Student: The target is an endonuclease domain-containing protein from Alphaproteobacteria, possibly just one domain of it, and the binder is a nanobody.

Target sequence: MYEFAKAMRNDPTDAEYRLWYHLSNRQLLNHKFRRQHPIPPYIVDFCCIEKKIIIELDGGQHAEDGHAIYDKKRDEFLKNAGYDVIRFWNQEVMKNIDSVIETILYKLEHKY

Starting nanobody: EVQLVESGGGLVQAGGSLRLSCVASGITIIDYILAWYRQPPGNERDWVATIFGNIEDYADSVKGRFTVSRDNAKNTLYLQMNSLEPEDTATYYCWDVSNDIWGQGTLVTVSS

The predicted pose of the binder on its target:
Amino acid sequence: MYEFAKAMRNDPTDAEYRLWYHLSNRQLLNHKFRRQHPIPPYIVDFCCIEKKIIIELDGGQHAEDGHAIYDKKRDEFLKNAGYDVIRFWNQEVMKNIDSVIETILYKLEHKY
Amino acid sequence: EVQLVESGGGLVQAGGSLRLSCVASGITIIDYILAWYRQPPGNERDWVATIFGNIEDYADSVKGRFTVSRDNAKNTLYLQMNSLEPEDTATYYCWDVSNDIWGQGTLVTVSS
């Protein structure tokens, strides 16, 4: 079952590894995160199923015009299904991990 | 307790049709993302179709041949499979994506 997600993690980015180091093993308020989790037709970078929180990392290729429209359809589907989507730039994760974790902790504490 | 039970699998000739059922208990299926996956012999599970509310989506390999649907009164998810091909041979599973609950699967064999 979860092997679909495992197969998709063969070559994770440095930012994905750095964030996963802090999310895994229920380290954040005892919540379980999954990496490369399918919510078909989509696959999300990280998901806390219990709280319906999705974390997405962006490598900067969406800095140009137009990327926000593409992401809106995906986000609308996930939002309608009850998920909150939080996005971070890879540089934020690599250079300011403590702020990233604070943001995630805030969402975990204040979502019902 | 959430449970999903698939049925309707069997042996069918190429070009034929089958309708699979997935009866849910412990949830009201309209409120959740539900999906069909299939696992060909010796292979990984592959996504087939997703339904959430009025939104349906399909893997490219089954578009135009398979239709996902539900009957809310019976709390049952369906997969209508037409124009079956030998490569459609697999164990078919329903998945409650929102709660991460899988059924036990039903075997479909398509002979040439």

Where do they meet?

Tutor: At a largely nonpolar target surface: the stretch from His37 to Tyr42, including Pro40 and Pro41, helical residues Ile49, Phe77, Asn80 and Ala81, and nearby Arg34 and Tyr83. Numbering runs sequentially along each chain, with no antibody scheme. All structures and binding outcomes here are computed, and none is measured. Each mutant alters the binder and is compared with the best design so far, the reference.

Student: What does changing alanine 35 to tryptophan, valine 97 to tryptophan and serine 98 to aspartate do to binding?

Tutor: It is predicted to impair binding severely, leaving no reliable pose. Ala35 grazes target Pro40, Val97 rests on target Ile39 and Pro40, and Ser98 skims target Ile49, Lys52 and Tyr83. The tryptophans may crowd the site, but no single change can be blamed.

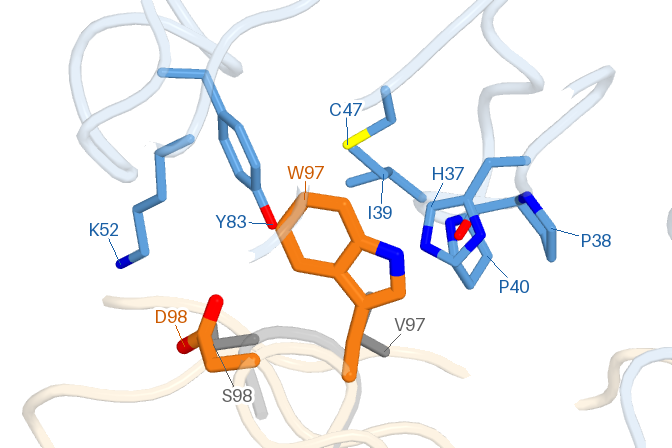
Valine 97 to tryptophan and serine 98 to aspartate on the reference pose, with old side chains gray, new ones orange and target residues, including Ile39, Pro40 and Lys52, blue. Each close-up shows one of several predicted models, with close polar atoms joined by dashes; the text follows the consensus of the predictions, so the two can differ.

Student: Is binding enhanced by serine 98 to isoleucine alone?

Tutor: No, predicted binding is greatly diminished. Serine's light contacts in CDR3 give way to no dependable placement at all. Perhaps this arrangement of the binder cannot accommodate a larger, branched side chain there.

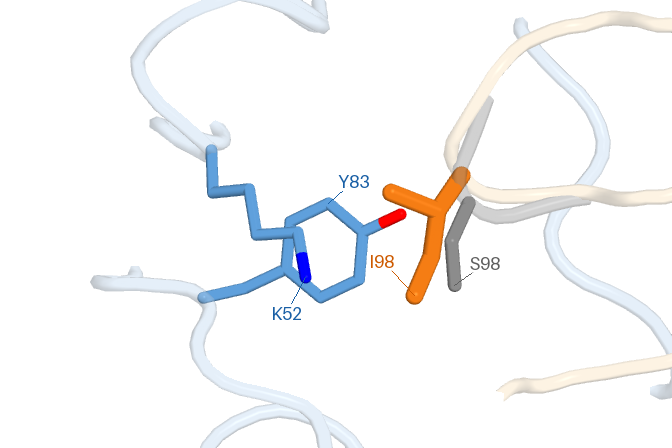
Serine 98 to isoleucine on the reference pose, near target Lys52 and Tyr83.

Student: With phenylalanine 52 to methionine, is binding tightened or loosened?

Tutor: Much loosened, by the look of the model, which finds no settled pose. In CDR2, Phe52 lies against target Phe77, Asn80 and Ala81. Flexible methionine probably cannot reproduce the support of that rigid ring.

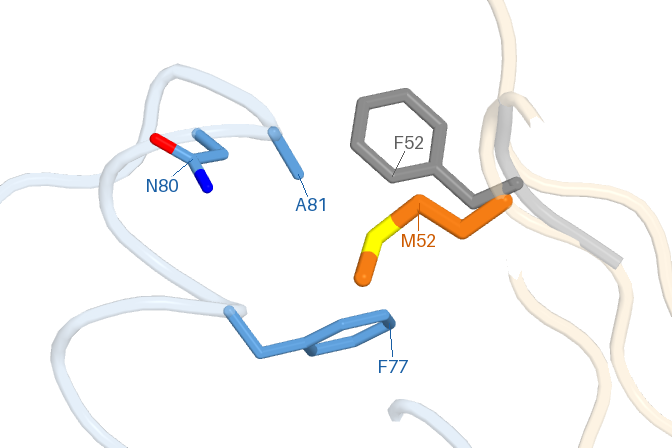
Phenylalanine 52 to methionine on the reference pose, near target Phe77, Asn80 and Ala81.

Student: What does isoleucine 55 to threonine do?

Tutor: It enhances predicted binding, and this mutant becomes the reference. Both side chains touch target Phe77 from CDR2, so the contacts do not explain the gain. A smaller, more polar residue may suit this spot.

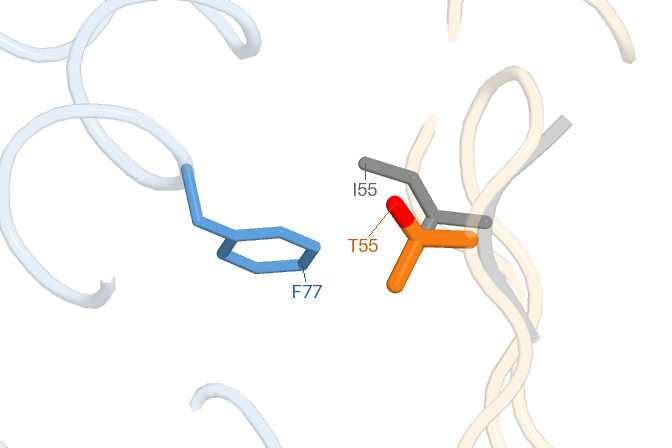
Isoleucine 55 to threonine, beside target Phe77.

Student: Is binding enhanced by phenylalanine 52 to valine, aspartate 57 to leucine and serine 98 to isoleucine together?

Tutor: Yes, enhanced in the prediction, and all three carry forward. The pose shifts. Val52 keeps only target Ala81, while Leu57 reaches beyond aspartate's partner, target Pro41, to Tyr42 and Phe77, a plausible home for a nonpolar side chain. Ile98 leans on target Ile49 and hydrogen-bonds through its backbone to target Arg34.

Elsewhere in the binder, Ile33 moves from target Phe77 and Ala81 to Ile39, Ala35 replaces Thr50 in packing against target Pro40, and Thr55 gains a hydrogen bond to the target's Asn80 backbone. The credit belongs to the combination. Since Ile98 fares badly on its own, its value seems to depend on its surroundings.

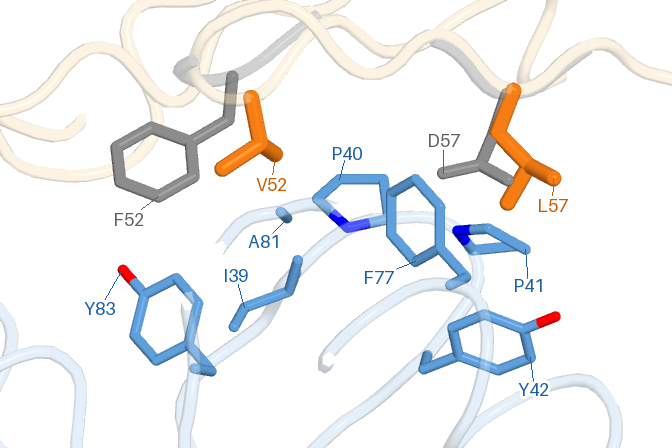
Phenylalanine 52 to valine and aspartate 57 to leucine, with the earlier binder overlaid on the mutant's pose, near target Pro41, Tyr42, Phe77 and Ala81.

Student: With aspartate 31 to asparagine, is binding tightened or loosened?

Tutor: Seemingly neither, in the model, so the reference stays. Asp31 in CDR1 touches target Ile49, whereas asparagine has no lasting partner. That contact and the charge appear dispensable.

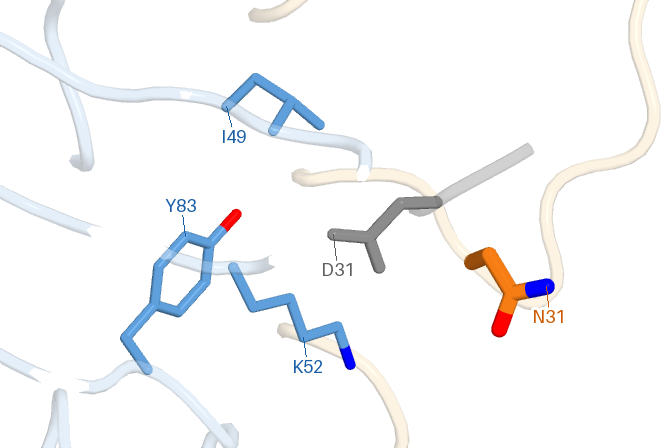
Aspartate 31 to asparagine, near target Ile49, Lys52 and Tyr83.

Student: What does threonine 55 to serine do?

Tutor: It leaves predicted binding about the same, and threonine stays. Serine still touches target Phe77, Asn80 and Ala81, but hydrogen-bonds to the backbone of Phe77 instead of Asn80. Binder Lys63 also approaches the like-charged target Lys73. Either small hydroxyl side chain seems to serve.

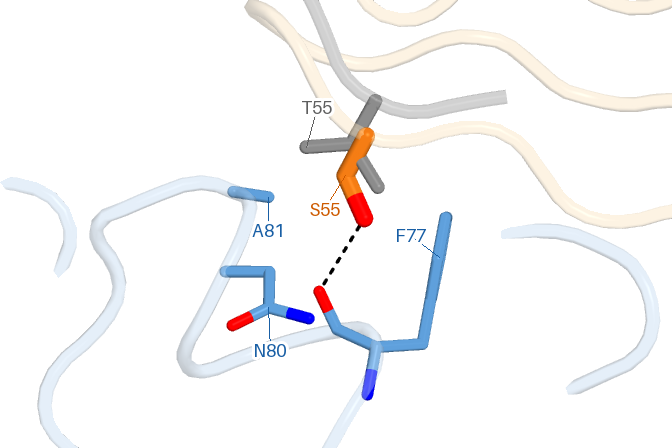
Threonine 55 to serine, beside target Phe77, Asn80 and Ala81.

Student: Is binding enhanced by isoleucine 98 to aspartate?

Tutor: No, it is predicted to fall sharply. The backbone hydrogen bond to target Arg34 and the contact with target Ile49 both persist. The likely cost is holding a charged group, which prefers water, against that hydrocarbon.

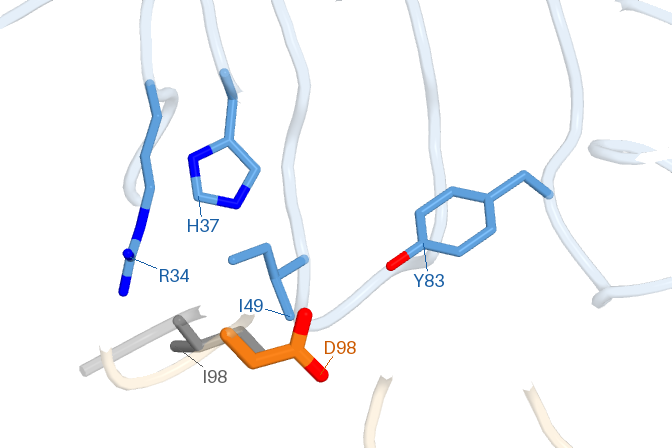
Isoleucine 98 to aspartate, near target Arg34, His37, Ile49 and Tyr83.

Student: With alanine 35 to isoleucine, is binding tightened or loosened?

Tutor: Greatly loosened, the prediction suggests. Isoleucine meets target Pro40 just as alanine does, but binder Val97 loses its hold on that proline. The extra bulk may push a neighbour away, which would also fit the earlier mutant containing Trp35.

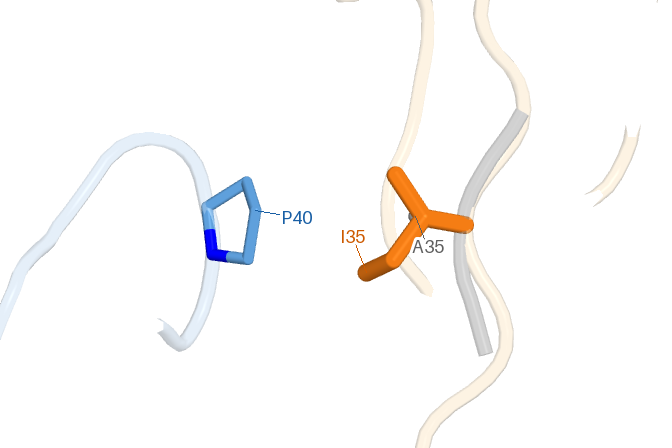
Alanine 35 to isoleucine, beside target Pro40.

Student: What does valine 52 to lysine do?

Tutor: It badly impairs computed binding, and no convincing pose emerges. Valine sits against target Ala81. Lysine probably brings too much length and an unwelcome charge to this nonpolar patch.

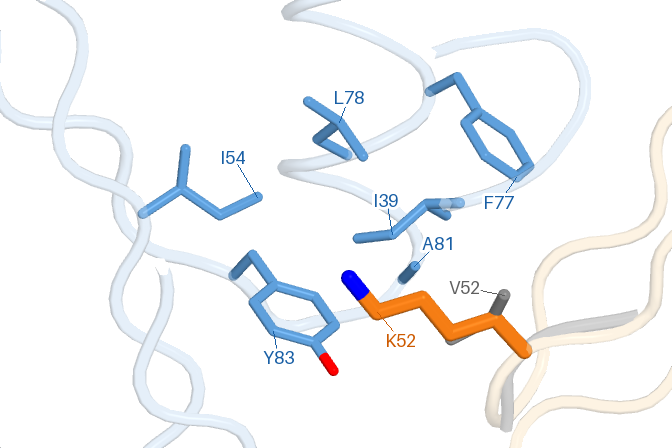
Valine 52 to lysine on the reference pose, near target Ile39, Phe77, Ala81 and Tyr83.

Student: Is binding enhanced by leucine 57 to proline?

Tutor: No, diminished in the model. Proline retains target Pro41 and Phe77 but loses Tyr42. Binder Ala35 and Tyr37 also leave target Pro40, and binder Thr55 drops its hydrogen bond to target Asn80. Proline's short reach and constrained backbone may unsettle the wider interface.

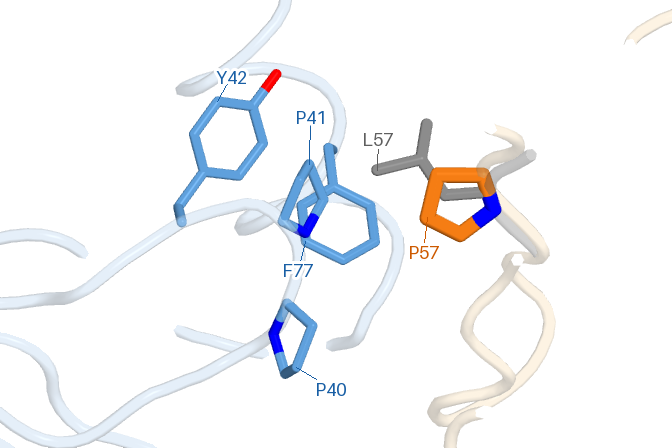
Leucine 57 to proline, near target Pro40, Pro41, Tyr42 and Phe77.

Student: With aspartate 100 to lysine, is binding tightened or loosened?

Tutor: Loosened, by the look of the prediction. Asp100 forms a salt bridge with target Arg34 in the starting design, but here neither it nor lysine has a steady target contact. Binder Ile98 does lose its backbone hydrogen bond to Arg34, so the reversed charge may repel that arginine or disturb CDR3.

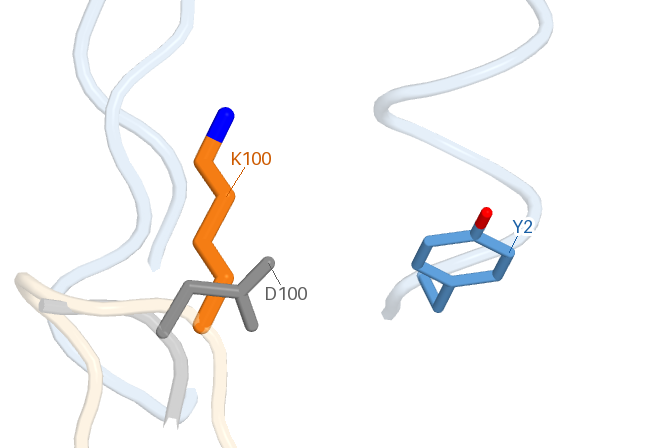
Aspartate 100 to lysine, shown with target Tyr2.

Student: What do isoleucine 33 to arginine, threonine 55 to glutamate and valine 97 to aspartate do together?

Tutor: They are predicted to impair binding heavily, with no trustworthy pose. In the reference, Ile33 touches target Ile39, Thr55 the target helix around Asn80, and Val97 target Pro38 and Pro40. Charges probably suit these mostly nonpolar partners poorly, though the effects cannot be separated.

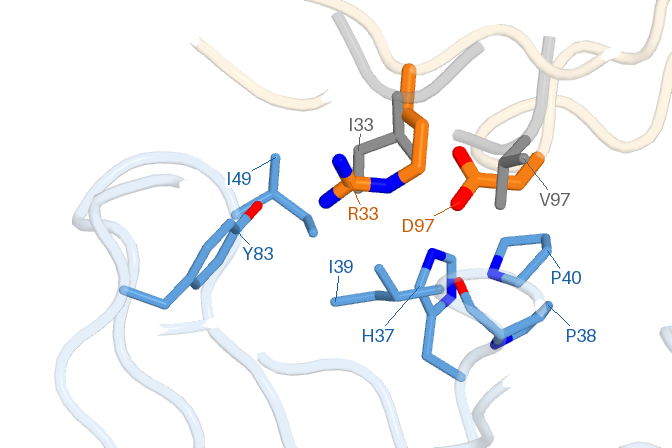
Isoleucine 33 to arginine and valine 97 to aspartate on the reference pose, near target Pro38, Ile39 and Pro40.

Student: Is binding enhanced by isoleucine 98 to glutamine?

Tutor: No, predicted binding is diminished, though less than with aspartate. Again the contacts with target Arg34 and Ile49 survive. In this pose the position seems to prefer a nonpolar side chain, with a neutral amide costing less than a negative charge.

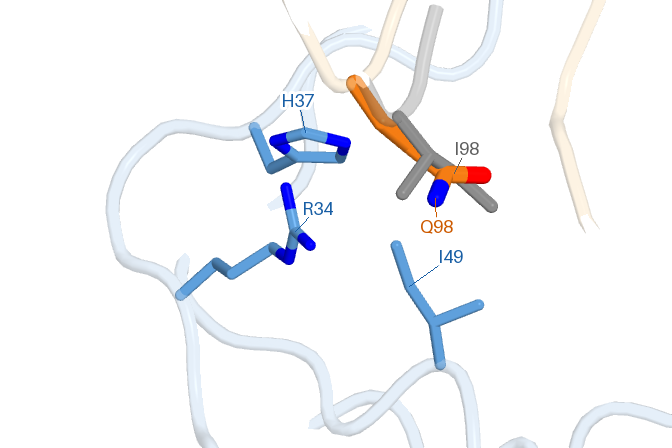
Isoleucine 98 to glutamine, near target Arg34, His37 and Ile49.

Student: With valine 52 to leucine, leucine 57 to tryptophan and aspartate 100 to tryptophan, is binding tightened or loosened?

Tutor: Much loosened, it appears, and the model cannot place the binder with confidence. Val52 and Leu57 already fit against target Ala81, Pro41, Tyr42 and Phe77, while Asp100 has no regular partner. All three replacements are larger, so crowding is plausible, but the culprit is unknown.

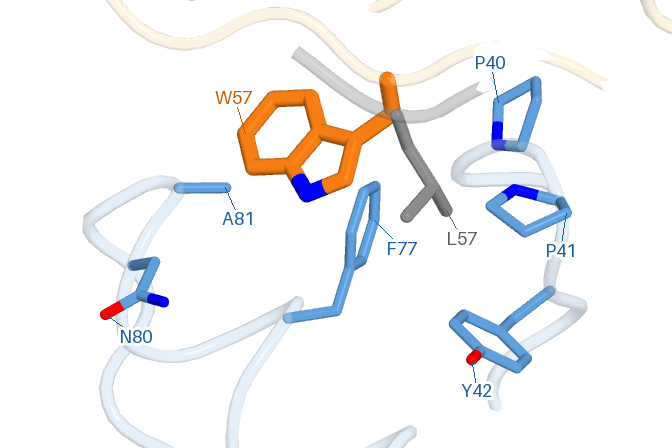
Leucine 57 to tryptophan on the reference pose, near target Pro41, Tyr42 and Phe77.

Student: What does glutamate 56 to threonine do?

Tutor: It enhances predicted binding and is kept. Both side chains only brush target Phe77, but binder Thr50 now packs against that ring. The benefit may be indirect, with CDR2 settling more closely.

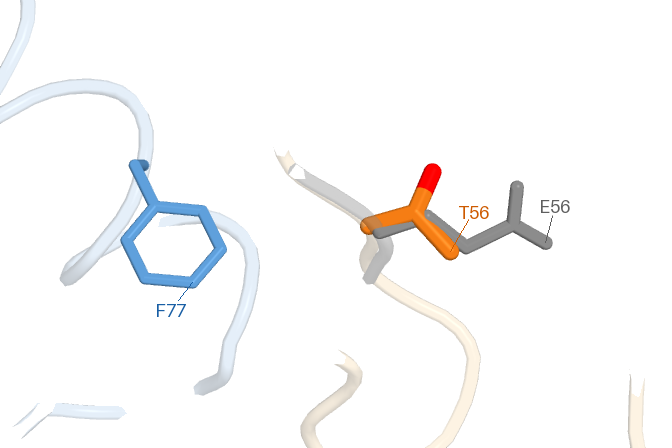
Glutamate 56 to threonine, beside target Phe77.

Student: Which design is best overall?

Tutor: That last mutant, which carries Val52, Thr55, Thr56, Leu57 and Ile98. It has a confidently modelled interface and is predicted to bind far better than the starting design.

Final nanobody: EVQLVESGGGLVQAGGSLRLSCVASGITIIDYILAWYRQPPGNERDWVATIVGNTTLYADSVKGRFTVSRDNAKNTLYLQMNSLEPEDTATYYCWDVINDIWGQGTLVTVSS

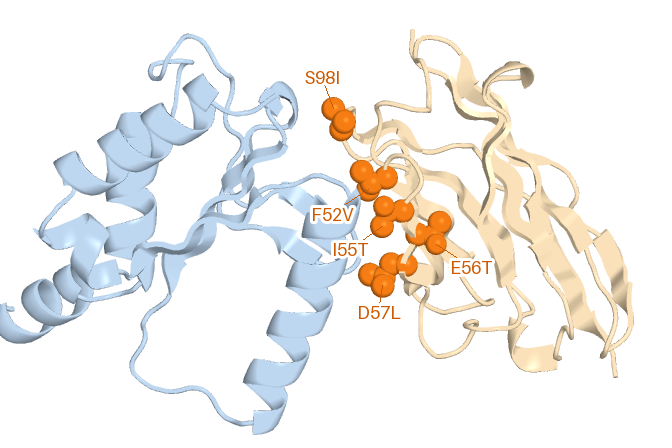
The whole final complex, with the target pale blue, the binder pale orange and side chains that differ from the start as orange spheres.

Student: So what does this target want from a binder?

Tutor: The predictions favor a close, mostly nonpolar fit around target Pro38 to Pro41. Binder Ile33, Ala35, Tyr37, Trp47, Trp95 and Val97 supply it, and Thr50 hydrogen-bonds to the target's Pro40 backbone. Several of these are never varied alone, but position 35 appears to need a small side chain.

Toward target Tyr42 and the helix bearing Phe77, they favor compact valine at binder position 52 together with leucine at 57, a small hydroxyl residue at 55, and threonine over glutamate at 56. In that setting, isoleucine at 98 suits target Ile49, while its backbone engages target Arg34.

They disfavor bulk at binder position 35, long flexible side chains at 52, proline at 57, lysine at 100, and aspartate or glutamine in place of Ile98. A side chain favored in one pose may be disfavored in another, so each needs judging with its neighbours.